# Mutating a minibinder against a bacterial cupin

The surface that this 92-residue minibinder covered on its target, a bacterial cupin, was built mostly from loops: a hydrophobic patch with charged side chains around it.

Target sequence: MAKKIDSPSKVECVGNKPKIIQEYIGLVNSQTTDLSIAQMDSPGGWSEPGQRPEFDEYTLVLNGRLKVETEDEIIYVNKGEAIITYSGEWVRYSTPEKDGAQYVAVCMPAFRPETAHRDDPAVL

Starting binder: SRNVGEMLEAAKEILKIEEGRRYLMNFLNVDSEEELRREFGKKLELIAKSDELTRRFVEAYRKFVEAGKKLYALEALIYEVFVLMKTAENLQ

The binder's helix 5 lay across the target's V11, L27, V28, F111 and P113 and reached R118, while helix 2 and the following loop met the target's K10 and E12. All structures and outcomes here came from computer prediction, and none from an assay. Each design was made from the best one so far, the incumbent, and compared with it. Mutations always refer to the binder.

1. The predicted effect of K86L on binding, judged against the incumbent, was a large reduction. K86, on helix 5, had rested against the target's V28, and with leucine there the binder could not be placed reliably. Leucine would seem a natural partner for valine, so that contact does not explain the loss. The position may need a long side chain with a polar tip.

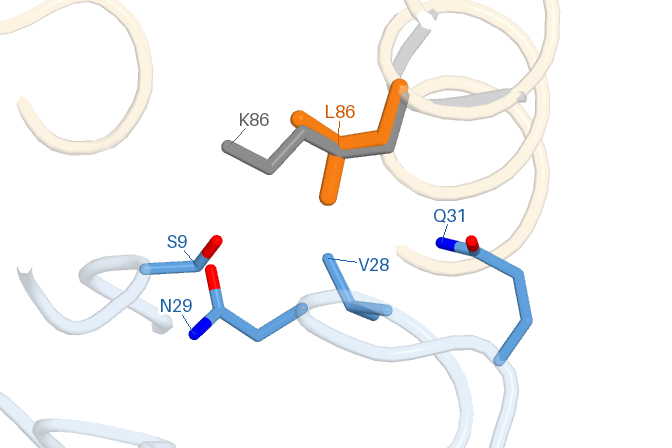
K86L laid onto the earlier design's pose near target S9, V28, N29 and Q31, with the old side chain gray, the new one orange and target residues blue. The close-ups each come from a single predicted structure, whose polar contacts are dashed; only those that persist from model to model count as bonds in the text.

2. E75A+F82N was predicted to be highly unfavorable for binding. E75 had formed a salt bridge with the target's R118, and had lain against V14 while hydrogen bonding to its backbone. F82 had covered the target's V11 and V28. Helix 5 gave up both a charge and an aromatic ring, and no dependable complex emerged. Either loss could have been responsible.

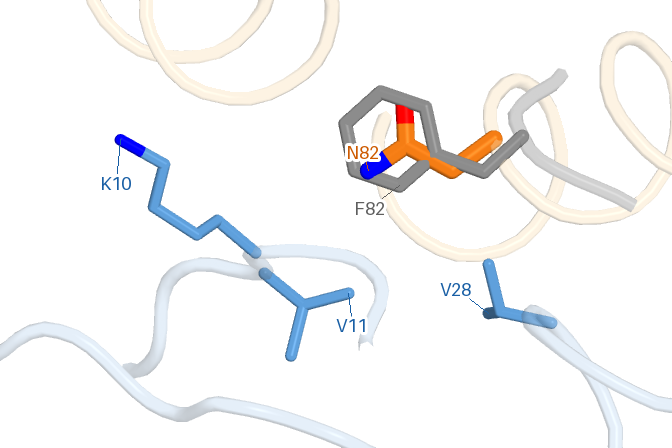
F82N with target K10, V11 and V28.

3. In comparison to the incumbent, the binder carrying Y23W showed a gain in predicted affinity. The tyrosine, on helix 2, had simply leaned on the target's E12. Tryptophan kept that packing and added a hydrogen bond, for which its indole NH is well suited. This apparently outweighed the loss of R22's packing on E12 and of N26's contacts with the target's E12 and I20. Y23W was carried forward.

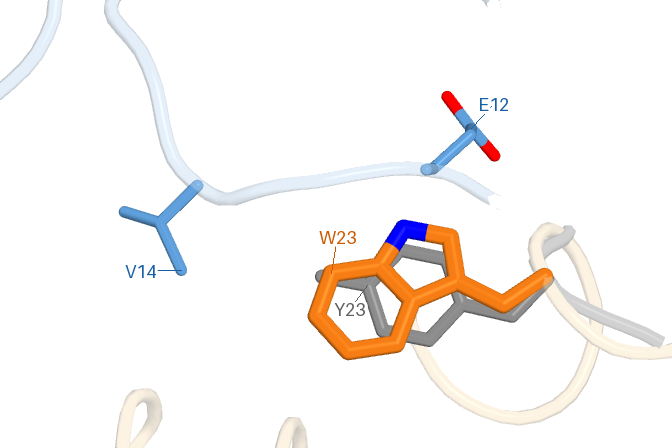
Y23W with target E12 and V14.

4. The F27Q+N29E variant was modelled as a much weaker binder. F27, on helix 2, had packed against the target's S9 and V28, whereas glutamine hydrogen bonded to the backbone of K10. In the binder's loop, N29 had only grazed K10, and glutamate made a salt bridge with it. Exposed polar contacts compete with water and probably could not repay the lost aromatic packing, although the mutations were not separated.

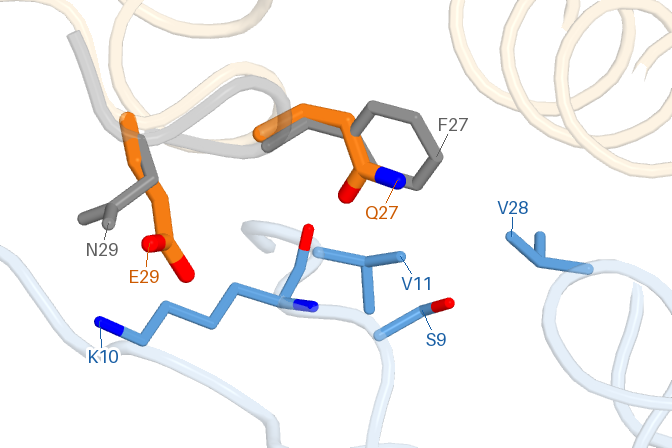
F27Q and N29E with target S9, K10, V11 and V28.

5. E75V+K86I gave a far worse binder in the prediction. E75 had lain against the target's C13, V14 and P113 and paired with R118, and K86 had touched V28. The variant had no credible binding mode. Valine cannot make the salt bridge, both new residues are β-branched and less comfortable in a helix, and an aliphatic residue at 86 had already fared badly alone.

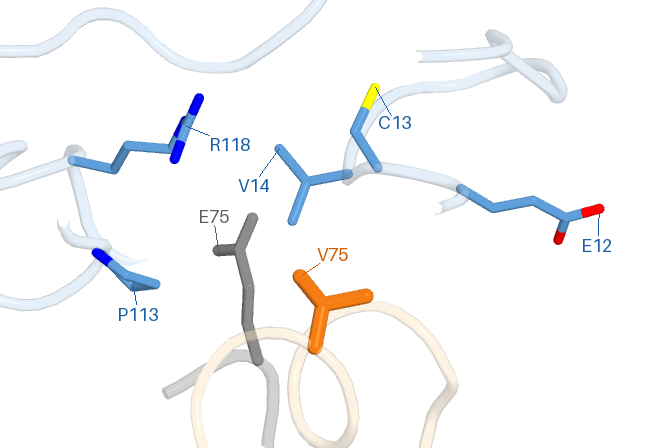
E75V with target E12, C13, V14, P113 and R118.

6. Y72N+V83I was expected to leave the binder better able to bind the target. On helix 5, Y72 had packed on the target's P121. The smaller asparagine kept that contact and hydrogen bonded to the backbone of D119. Isoleucine at 83 met the target's L27 and V28 as valine had, perhaps filling the space more snugly. Either could account for the gain, and both joined W23 in the incumbent.

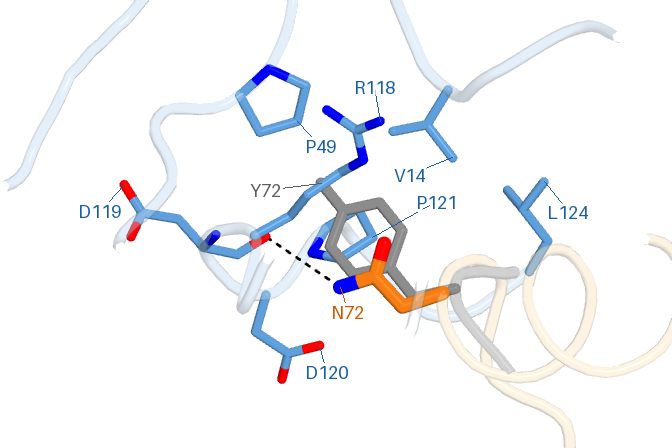
Y72N with target V14, R118, D119, D120 and P121.

7. The computed effect of E75H+Y79E on binding was a severe reduction. Y79 had sat among the target's V11, V28, F111 and P113, hydrogen bonding to E23, and E75 had paired with R118. The variant could not be docked with any certainty. Glutamate at 79 would bring a charge into a hydrophobic patch beside another acid, and histidine at 75 would forfeit the salt bridge, so both were plausible causes.

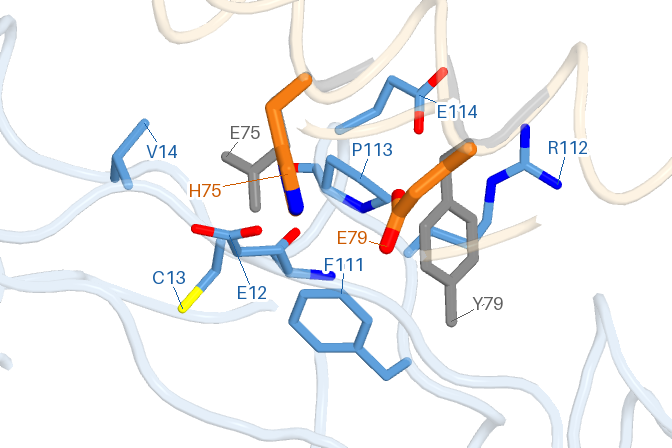
Y79E and E75H laid onto the earlier design's pose near target C13, V14, F111, R112 and P113.

8. E19T+F27P was strongly unfavorable for predicted binding. E19, on helix 2, had made no lasting contact with the target, while F27 had covered the target's S9 and V28. No convincing arrangement of the two proteins remained. Proline is the likelier culprit, since it removes the aromatic ring and lacks the backbone NH that a helix uses.

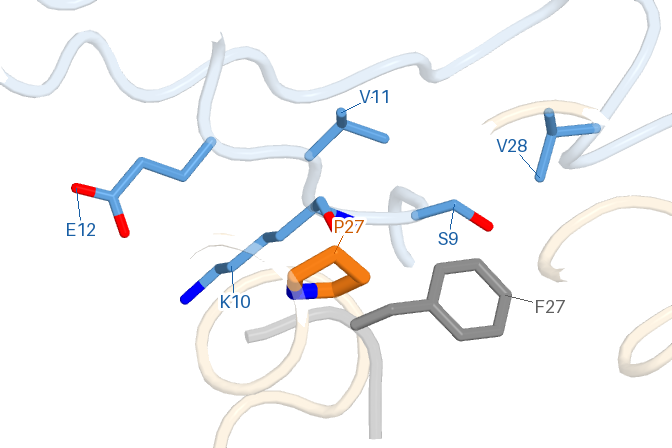
F27P with target S9, K10, V11, E12 and V28.

9. The binder carrying W23Y+N29D showed a loss of predicted affinity. Tyrosine packed on the target's E12 as tryptophan had, and D29 turned a hydrogen bond with the target's K10 into a salt bridge. The binder's N26 regained its hydrogen bond to E12, while N72 lost its own to D119. The result fit the preference for tryptophan in design 3, though N29D may have contributed.

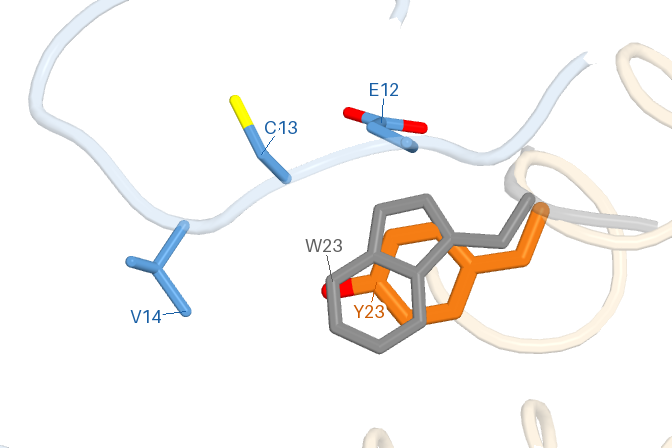
W23Y with target E12, C13 and V14.

10. The E75D+I83E variant was computed to be a far weaker binder. Aspartate kept the salt bridge to the target's R118 and the contact with P113, touching V14 in place of C13, and N72's hydrogen bond to D119 disappeared. E83 still lay against the target's L27 and V28. Pressing a carboxylate onto those hydrophobic side chains costs it water, which was probably the larger penalty.

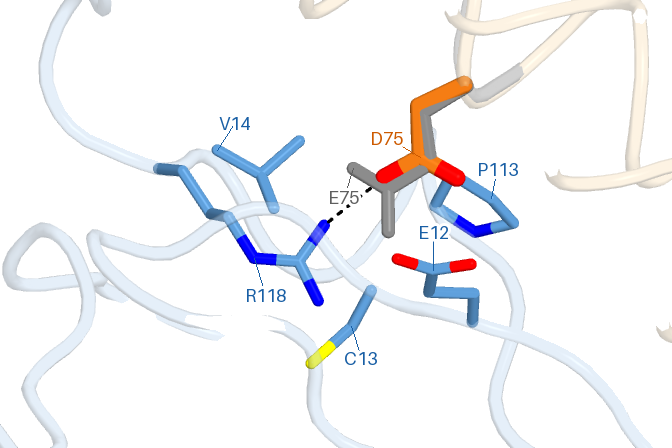
E75D with target E12, C13, V14, P113 and R118.

11. N26D+K86Q gave a worse binder, as modelled. N26 had only brushed the target's K10, V11 and E12, and aspartate put a negative charge close to E12. Q86 preserved the lysine's packing on the target's V28 but gave up its charge. Repulsion from E12 is a reasonable explanation, though a cost of losing K86 cannot be excluded.

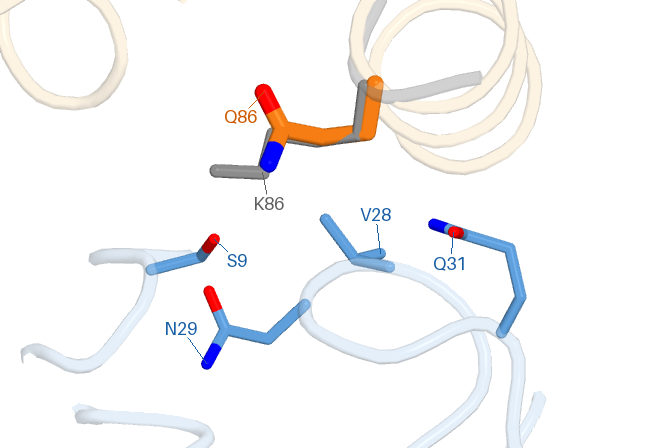
K86Q with target S9, V28, N29 and Q31.

12. R22H+A76E was predicted to leave the binder about as able to bind as before. On helix 2, R22's salt bridge with the target's E12 became a hydrogen bond and packing from histidine. On helix 5, A76 had touched the target's E114. Glutamate reached P113 as well, but brought like charges together at E114. Gains and losses may have cancelled, and the incumbent stayed.

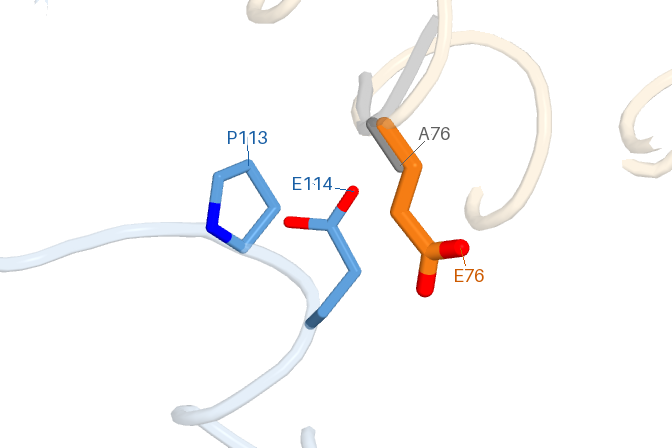
A76E with target P113 and E114.

13. The predicted effect of N26T on binding was essentially neutral. Threonine settled against the target's K10, which asparagine had scarcely reached, while the binder's N29 lost its hydrogen bond to that lysine. Position 26 seemed to tolerate a small uncharged replacement without profiting from it, and N26 was retained.

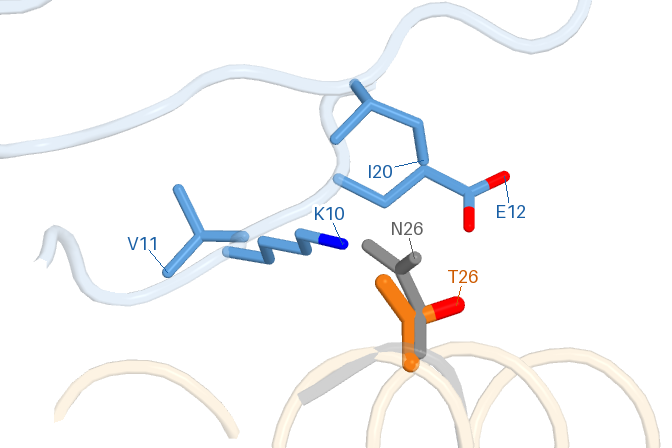
N26T with target K10, V11, E12 and I20.

14. R22E+E75D was also computed to be roughly neutral for binding. Residue 22 lost its salt bridge with the target's E12 and made no stable contact in its place, and N72 lost its hydrogen bond to D119, suggesting that neither interaction was essential. D75 still paired with the target's R118 and touched P113, though no longer C13. This tolerance of aspartate pointed to I83E as the main problem in design 10. The incumbent was unchanged.

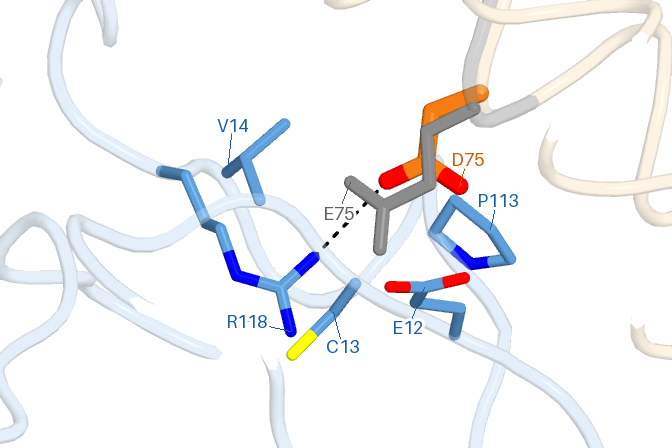
E75D with target E12, C13, V14, P113 and R118.

15. The binder carrying E75V+A76G showed a large loss of predicted affinity. V75 touched the target's P113 but could not pair with R118. Glycine gave up the alanine's contact with E114, hardly reached P113, and may have loosened helix 5. The binder's F27, L71 and N72 also lost contacts with the target's S9, V14 and D119, respectively. Every design lacking an acid at 75 fared much worse, although each carried a second mutation.

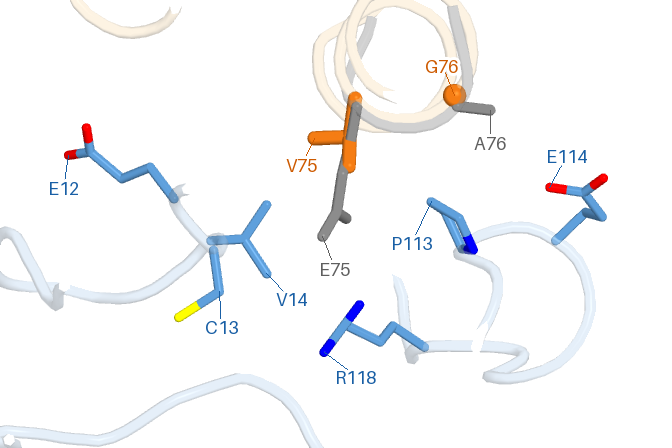
E75V and A76G with target C13, V14, P113, E114 and R118.

16. The E19I+Y79F variant was predicted to be a stronger binder. Residue 19 made no persistent contact with the target before or after. Phenylalanine at 79 lost the tyrosine's hydrogen bond to the target's E23 and its contact with V11, but kept V28, F111 and P113 and added L27 and R112. Without a hydroxyl, the ring may have seated better in the hydrophobic patch, though an indirect effect of I19 remains possible. Both mutations were kept.

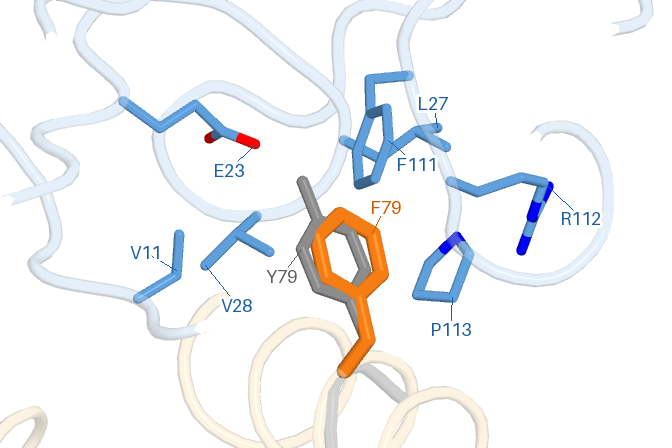
Y79F with target V11, E23, L27, V28, F111, R112 and P113.

Design 16 was the best overall, carrying E19I+Y23W+Y72N+Y79F+V83I. Its predicted binding was far better than that of the starting binder, and its modelled interface was well defined, including a salt bridge from the binder's E80 to the target's R112.

Final binder: SRNVGEMLEAAKEILKIEIGRRWLMNFLNVDSEEELRREFGKKLELIAKSDELTRRFVEAYRKFVEAGKKLNALEALIFEVFILMKTAENLQ

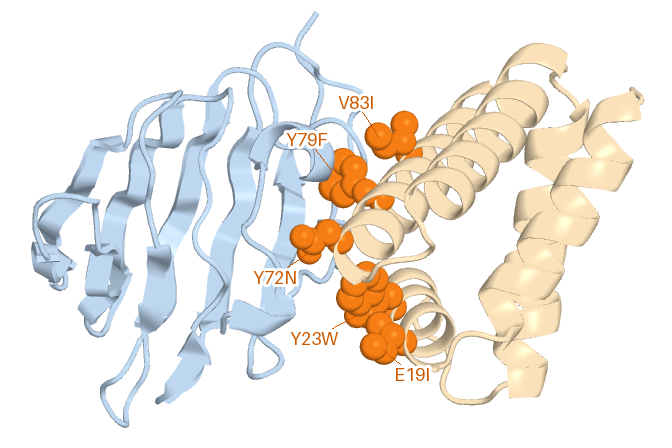
The final complex, with the target pale blue, the binder pale orange and side chains that differ from the start shown as orange spheres.

For this target, the predictions favored hydrophobic cover over the patch formed by V11, L27, V28, F111 and P113, supplied by phenylalanines at binder positions 27, 79 and 82 and isoleucine at 83. Around it, they favored an acid at 75 for the target's R118, tryptophan at 23 against E12, lysine at 86 beside V28 and, less certainly, asparagine at 72 by the D119 backbone. Positions 22 and 26 had some latitude, and new salt bridges to the target's K10 did not rescue the designs that made them. The predictions argued against polar or charged replacements on the hydrophobic patch, loss of the acid at 75, aliphatic residues at 86, an acid at 26 close to E12, and proline or glycine in the contacting helices. Only the preference for W23 and the penalty for L86 were isolated by single mutations, so the other gains and penalties were inferred from pairs.